# Side-chain replacements in a minibinder against a nucleotidyl transferase domain

The target is a polymerase nucleotidyl transferase domain-containing protein from the Patescibacteria group.

Target sequence: MIHMKMSINQDLLEIVCNKQNISYIGLFGSQARGDAHPDSDVDVLVDFEQTKSYFELARVQEALEKVFDKKVDLVLRNKIKSTLKHYIFNDLTTLYEKR

Starting binder sequence: MKLNKRMARKVASWAPQMKSMLESFRRGELEPTTVKYAMEFVVGDVEDEEELHRLLSSVLARYKAYAEAGDRAGMERAMEDFIEVSEEAVRESN

The two are predicted to dock like this:
Amino acid sequence: MIHMKMSINQDLLEIVCNKQNISYIGLFGSQARGDAHPDSDVDVLVDFEQTKSYFELARVQEALEKVFDKKVDLVLRNKIKSTLKHYIFNDLTTLYEKR
Amino acid sequence: MKLNKRMARKVASWAPQMKSMLESFRRGELEPTTVKYAMEFVVGDVEDEEELHRLLSSVLARYKAYAEAGDRAGMERAMEDFIEVSEEAVRESN
């Protein structure tokens, strides 16, 4: 649904991913299923090439909110509870993956 | 409160990061929203430590209220409190 209702600046997304060393970002939740309301947050799963400090994570959060022009719920790949993996991965739609 | 060794090391690691951010904030080099997000990530990392999570969440709530009011001195005090709560938790765990 995000490709149908939400505009994503793909060029800006790639710039942010390169600058922040994001190795993967995928959409899940209501935006990925296509049942999001206009006010819905954007649920994203993110992975990095290397560990981020809390300051660096804060900068990533800010940058992604500019890309999506919406509030972002950022989930780190290494902090997913095992009981939620199927929920997240069943709907996961890749937006960027570093080769 | 008494943290296990792994959590105590984790808590000890972010106090210096927050101190550095406070210095940058005092110099006008750091936006209030950046500090908010950093605090939110820290609070998320301690969800399993009920008392510490409650204390840091309370400080974060005060920080947010000061940020909404444009009260920089209040934001600085909340950042100092966030650091102090973290450092006290580590000291009590030794």

All structures here, and all judgments of whether binding rises or falls, are computed rather than measured.

## Around the target's Tyr54, Phe55 and Glu62

The first candidate puts phenylalanine in place of the binder's Met21 (first helix) and tryptophan in place of its Val42 (second helix). The original residues rest on the target's Phe55 and Tyr54, respectively. Per the model, the pair probably lowers affinity sharply. No reliable bound arrangement emerges. Added bulk may crowd the target's rings, though neither replacement can be blamed individually.

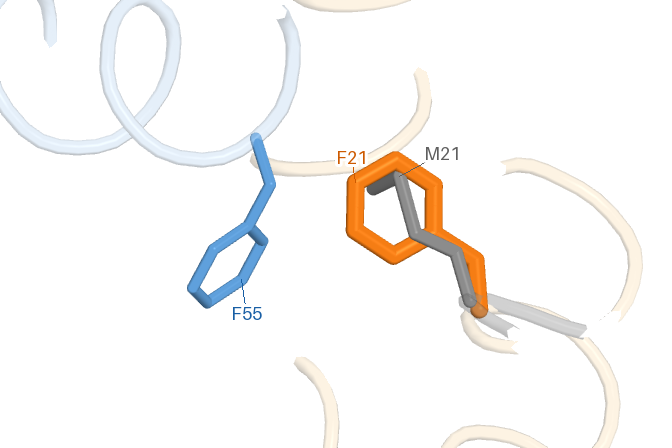
Phenylalanine (orange) in place of Met21 (gray), overlaid on the earlier design's pose, with the target's Phe55 (blue). Throughout, dashed lines are the polar contacts of just the one model drawn; a bond that most other predictions lack is treated as absent in the text.

Next comes leucine in place of Gln17, a first-helix residue that hydrogen-bonds to the backbone of the target's Tyr54. In the prediction, this mutant looks like a long step backward from the starting design. Its placement on the target is uncertain. Leucine has no side-chain amide, so the missing hydrogen bond is a likely cause.

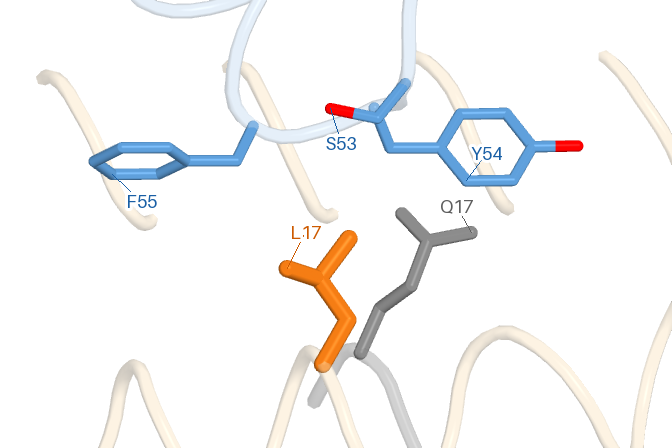
Leucine in place of Gln17, beside the target's Ser53, Tyr54 and Phe55.

On the second helix, histidine goes in place of Thr34 and glutamate in place of Asp45. Thr34 touches the target's Phe55 and hydrogen-bonds to its Glu62, while Asp45 hydrogen-bonds to the target's Tyr54 and forms a salt bridge with its Lys79. As modelled, this variant may well bind far less tightly than the start. It finds no dependable position. Glutamate keeps the charge, so its extra length, histidine's bulk or both may upset these polar contacts.

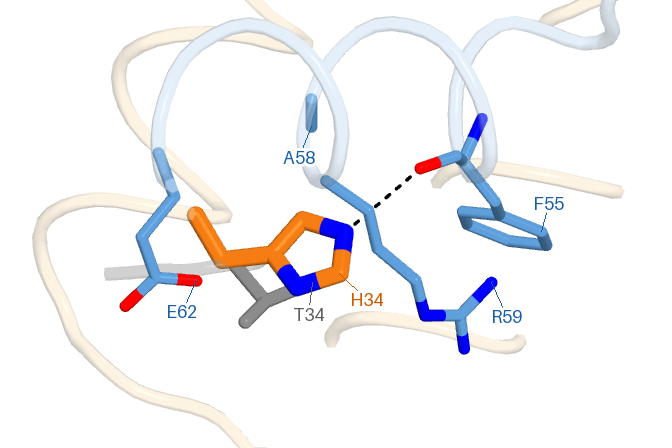
Histidine in place of Thr34, with the target's Phe55, Ala58, Arg59 and Glu62.

Leucine in place of Phe41 changes a second-helix residue lying against the target's Tyr54 and Leu57. Predicted result against the starting design: far worse. The bound geometry is unresolved. Leucine is still hydrophobic, which suggests that the ring's size or flat face matters.

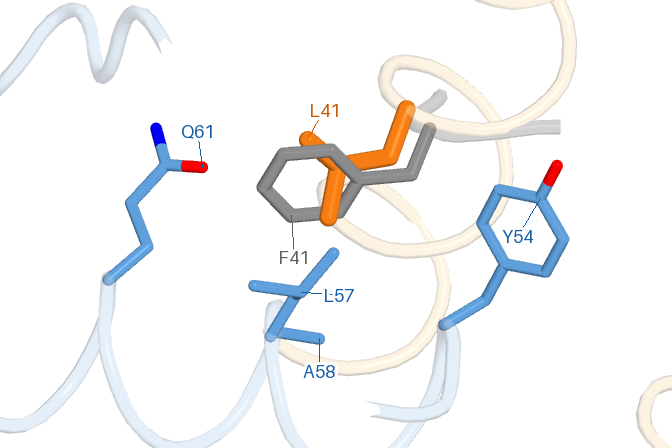
Leucine in place of Phe41, with the target's Tyr54, Leu57, Ala58 and Gln61.

Another candidate has isoleucine in place of Gln17 and phenylalanine in place of second-helix Ala38. Both originals contact the target's Tyr54, by a hydrogen bond and by packing, respectively. With these replacements, the computed complex is much weaker than the starting one. Its contacts cannot be assigned. Loss of the amide or crowding at position 38 could each be responsible.

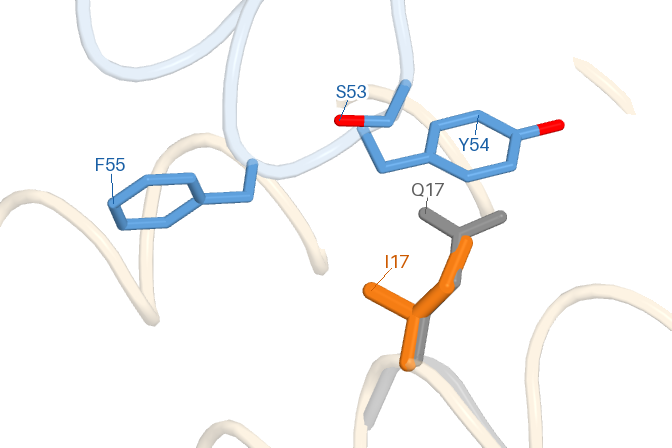
Isoleucine in place of Gln17, overlaid on the earlier design's pose, with the target's Ser53, Tyr54 and Phe55.

Leucine in place of Gln17 returns, now with isoleucine in place of Tyr37. This second-helix tyrosine lies across the target's Ala58, Gln61, Glu62 and Glu65, hydrogen-bonding to the last. The model indicates that affinity probably falls far below that of the start. No trustworthy arrangement appears. Leucine at 17 does this alone, so the result says little about isoleucine.

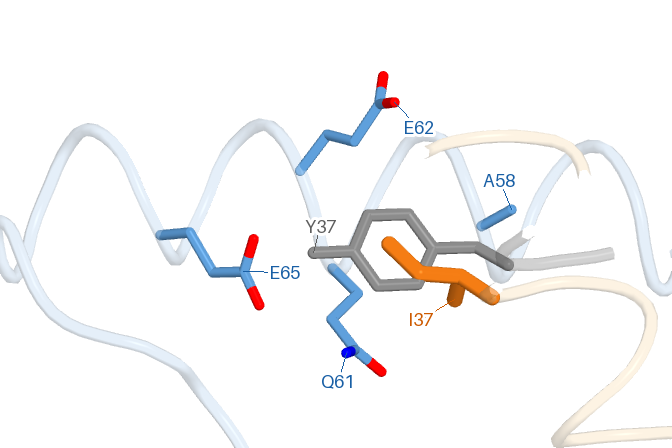
Isoleucine in place of Tyr37, with the target's Ala58, Gln61, Glu62 and Glu65.

Isoleucine in place of Tyr37 is then paired with methionine in place of Val42, which touches the target's Tyr54. This mutant looks like a predicted improvement on the start and becomes the best design so far, with both replacements carried forward. Ile37 keeps the target's Ala58, Gln61 and Glu62 but lets go of Glu65, and Met42 rests on the target's Tyr54. Flexible methionine may fit that ring better, or compact isoleucine may suit the target's helix. Their contributions are not separated.

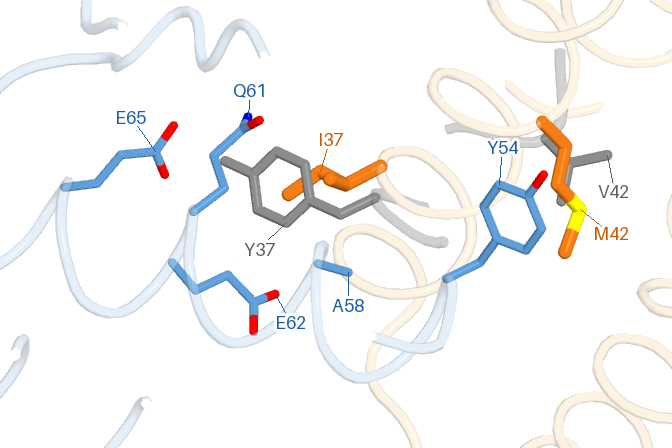
Isoleucine in place of Tyr37 and methionine in place of Val42, with the target's Tyr54, Ala58, Gln61, Glu62 and Glu65.

Arginine in place of Leu30 alters a binder loop residue that leans on the target's Phe55. Taken alone, this replacement is expected to leave binding much looser than in the best design so far. Arg30 still reaches that ring but sits near the target's Arg59, so repulsion between positive charges is the likely cost.

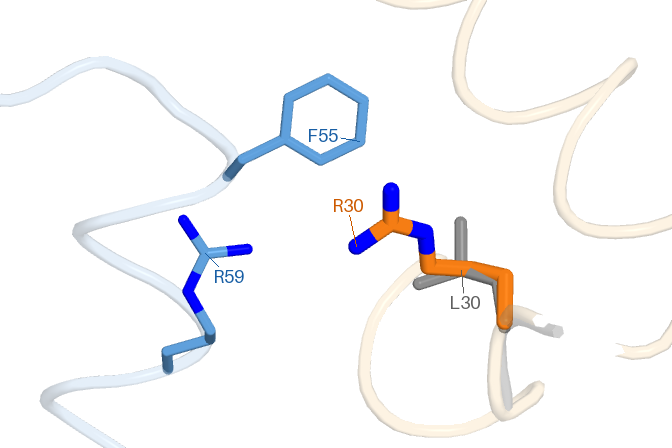
Arginine in place of Leu30, with the target's Phe55 and Arg59.

Methionine in place of Ile37 revisits the contact with the target's Ala58, Gln61 and Glu62. Computed result against the best design so far: far worse. There is no reliable structure to explain it, though a stiff, branched side chain may fit here better than a long, mobile one.

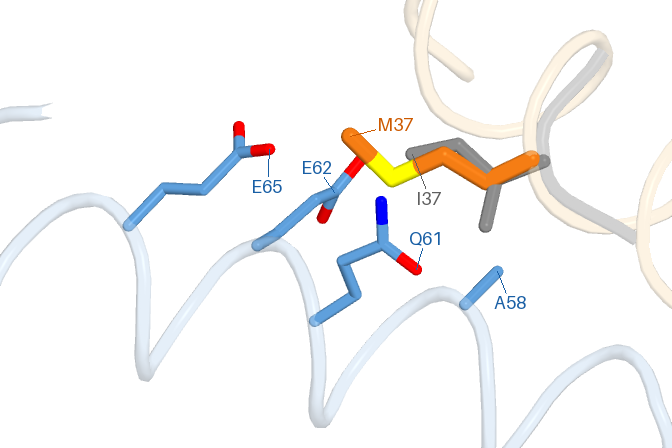
Methionine in place of Ile37, with the target's Ala58, Gln61, Glu62 and Glu65.

The next candidate has serine in place of Thr34, which contacts the target's Phe55 and Glu62, and arginine in place of Met42, which contacts its Tyr54. When both are introduced, the predicted complex is much weaker. The binder has no clear placement. Serine gives up a methyl group and arginine brings charge to a packing site, and either could be costly.

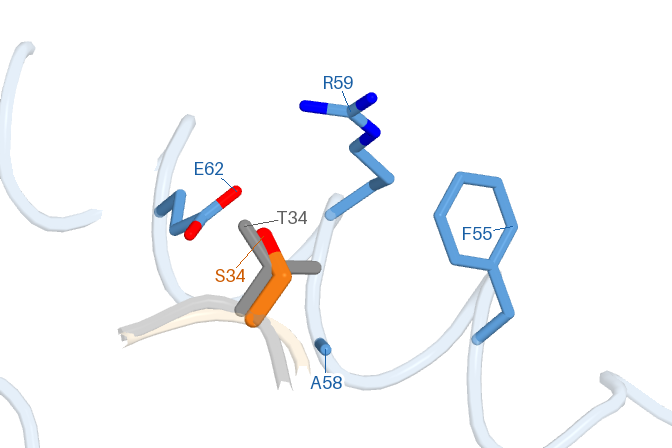
Serine in place of Thr34, overlaid on the earlier design's pose, with the target's Phe55, Ala58, Arg59 and Glu62.

Alanine in place of Met21 shortens a side chain that meets the target's Phe55. Per the model, this probably boosts affinity greatly, and Ala21 joins the best design so far. Alanine still touches that ring, as the binder's Met18 and Ala38 now do, and the binder's Trp14 gains a hydrogen bond to the target's Tyr54. Meanwhile, the binder's Thr34 leaves the target's Phe55, and the binder's Glu47 loses a salt bridge to the target's Lys81. The smaller residue seems to let Phe55 settle between the binder's helices, outweighing those losses.

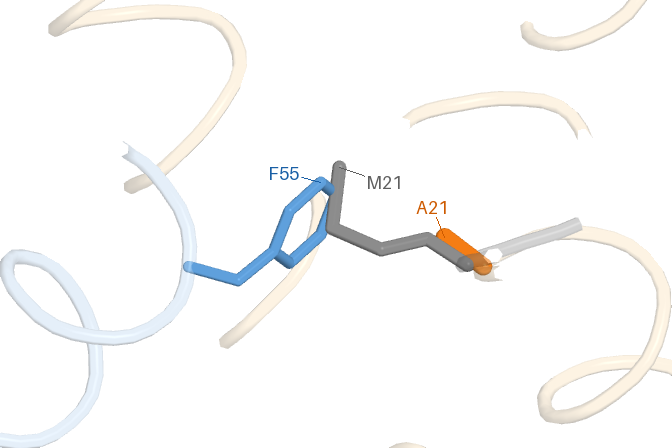
Alanine in place of Met21, with the target's Phe55.

On the second helix, asparagine goes in place of Thr33 and methionine in place of Thr34. Thr33 only grazes the target's Glu62, whereas Thr34 hydrogen-bonds to it and now touches the target's Arg59. As computed, this mutant looks like a step backward. Asn33 stays peripheral, and Met34 lies against the target's Ala58, Arg59 and Glu62 without hydrogen bonding. The binder's Ile37 also loses contact with that glutamate. The added packing probably fails to repay the lost polar bonds.

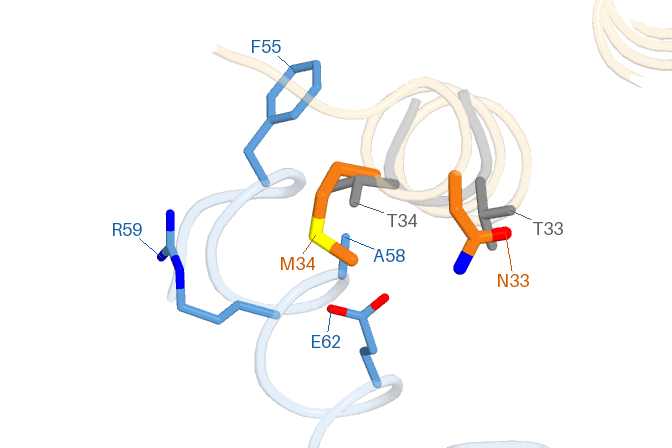
Methionine in place of Thr34 and asparagine in place of Thr33, with the target's Phe55, Ala58, Arg59 and Glu62.

## The target's strand at Asp73 and Leu74

This candidate puts methionine in place of first-helix Lys10 and arginine in place of second-helix Gly44. The originals merely brush the target's Tyr54 and Lys81, respectively. By prediction, the variant may well bind more tightly than the best design so far, and both replacements are kept. Arg44 forms a salt bridge with the target's Asp73 and a hydrogen bond to the backbone of its Leu74, while the binder's Glu47 regains the target's Lys81. Met10 remains marginal, so arginine's reach to the strand is the likelier explanation, although it is not tested alone.

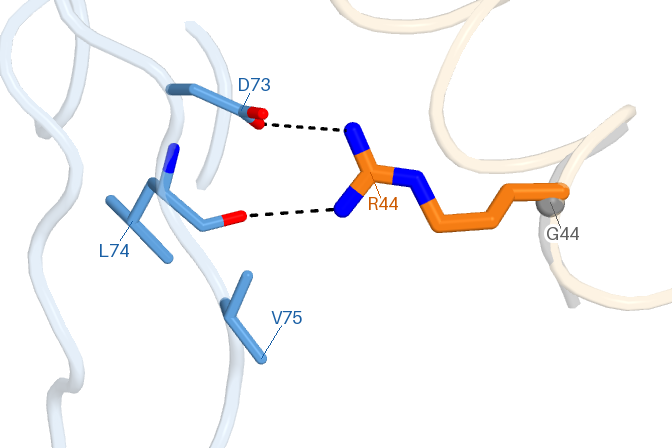
Arginine in place of Gly44, with the target's Asp73, Leu74 and Val75.

## The target's helix and the loop at Lys79

Tryptophan goes in place of both Gln17 and Ala38, each of which contacts the target's Tyr54 and Phe55. Modelled result against the best design so far: far worse. Both tryptophans touch those rings, and Trp38 takes over the hydrogen bond to the Tyr54 backbone. However, the binder's Trp14 loses its hydrogen bond, and its Met18 and Ala21 lose the target's Phe55. The large side chains probably wedge the first helix away.

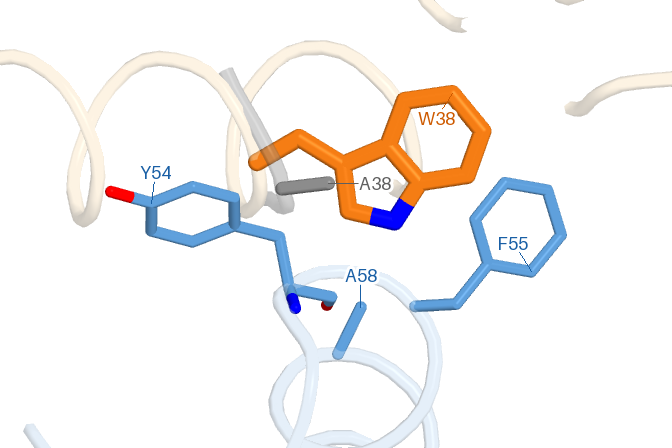
Tryptophan in place of Ala38, with the target's Tyr54, Phe55 and Ala58.

Histidine in place of Thr34 now accompanies tryptophan in place of Asp45. The threonine bonds to the target's Glu62, and the aspartate to its Tyr54 and Lys79. With this pair, the predicted complex is much weaker. His34 still hydrogen-bonds to the glutamate, but Trp45 only rests against aspartate's former partners. The binder's Gln17 and Ile37 also lose the target's Phe55 and Glu62, respectively. Losing aspartate's hydrogen bond and salt bridge is a plausible cause, though histidine may contribute.

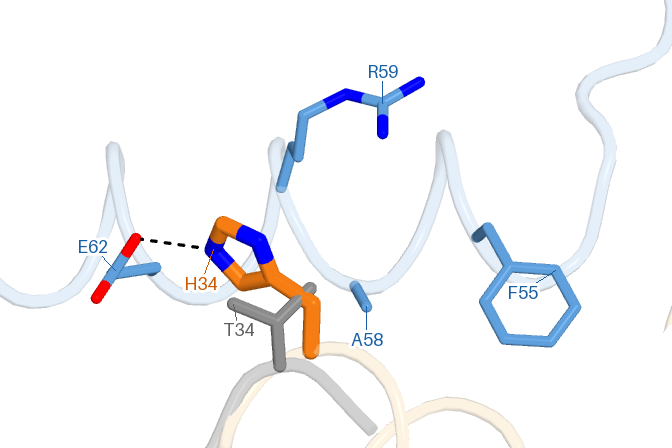
Histidine in place of Thr34, with the target's Phe55, Ala58, Arg59 and Glu62.

Isoleucine in place of Met10, which skims the target's Tyr54, is combined with tyrosine in place of Asp45, the partner of the target's Tyr54 and Lys79. According to the model, affinity probably drops steeply. Ile10 stays at the fringe, Tyr45 merely leans on the lysine, and the binder's Trp14 loses its hydrogen bond to the target's Tyr54. An aromatic ring again seems a poor substitute for the short acid.

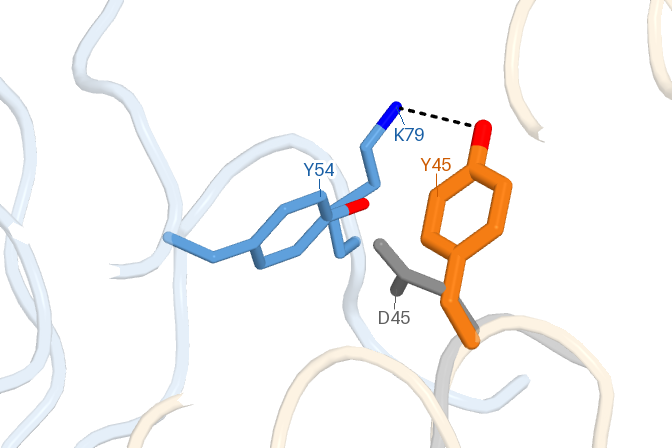
Tyrosine in place of Asp45, with the target's Tyr54 and Lys79.

## The whole interface

The best design overall carries Met10, Ala21, Ile37, Met42 and Arg44. It is predicted to bind far better than the start, with a confidently modelled interface.

Final binder sequence: MKLNKRMARMVASWAPQMKSALESFRRGELEPTTVKIAMEFMVRDVEDEEELHRLLSSVLARYKAYAEAGDRAGMERAMEDFIEVSEEAVRESN

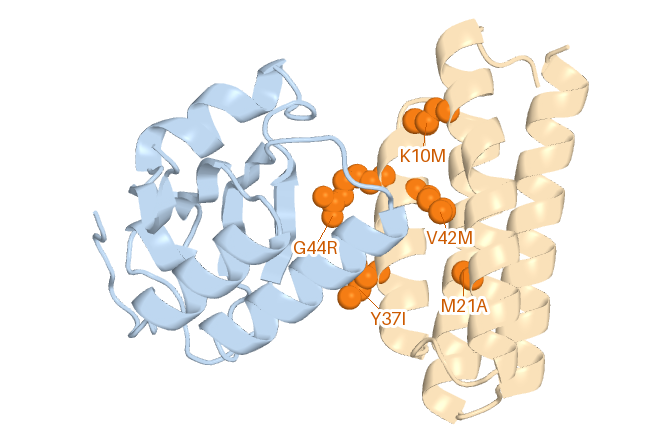
The final complex, with the target pale blue, the binder pale orange and side chains that differ from the start as orange spheres.

The predictions favor a binder that encloses the target's Tyr54 and Phe55 without crowding them. On the binder, that means small residues at 21 and 38, an aromatic ring at 41, nonpolar packing from Met18 and Met42, and hydrogen bonds from Trp14, Gln17 and Asp45. Near the target's Glu62, they favor a hydrogen-bonding threonine at binder position 34 and branched isoleucine at 37. Complementary charges complete the site, with the binder's Arg44 facing the target's Asp73, Asp45 facing Lys79, and Glu47 and Asp48 facing Lys81.

The predictions disfavor arginine at binder position 30, leucine at 17 or 41, and methionine at 37. They also argue against large rings at 21, 38, 42 or 45, arginine at 42, and replacing Thr34 or Asp45, although that evidence comes only from paired replacements.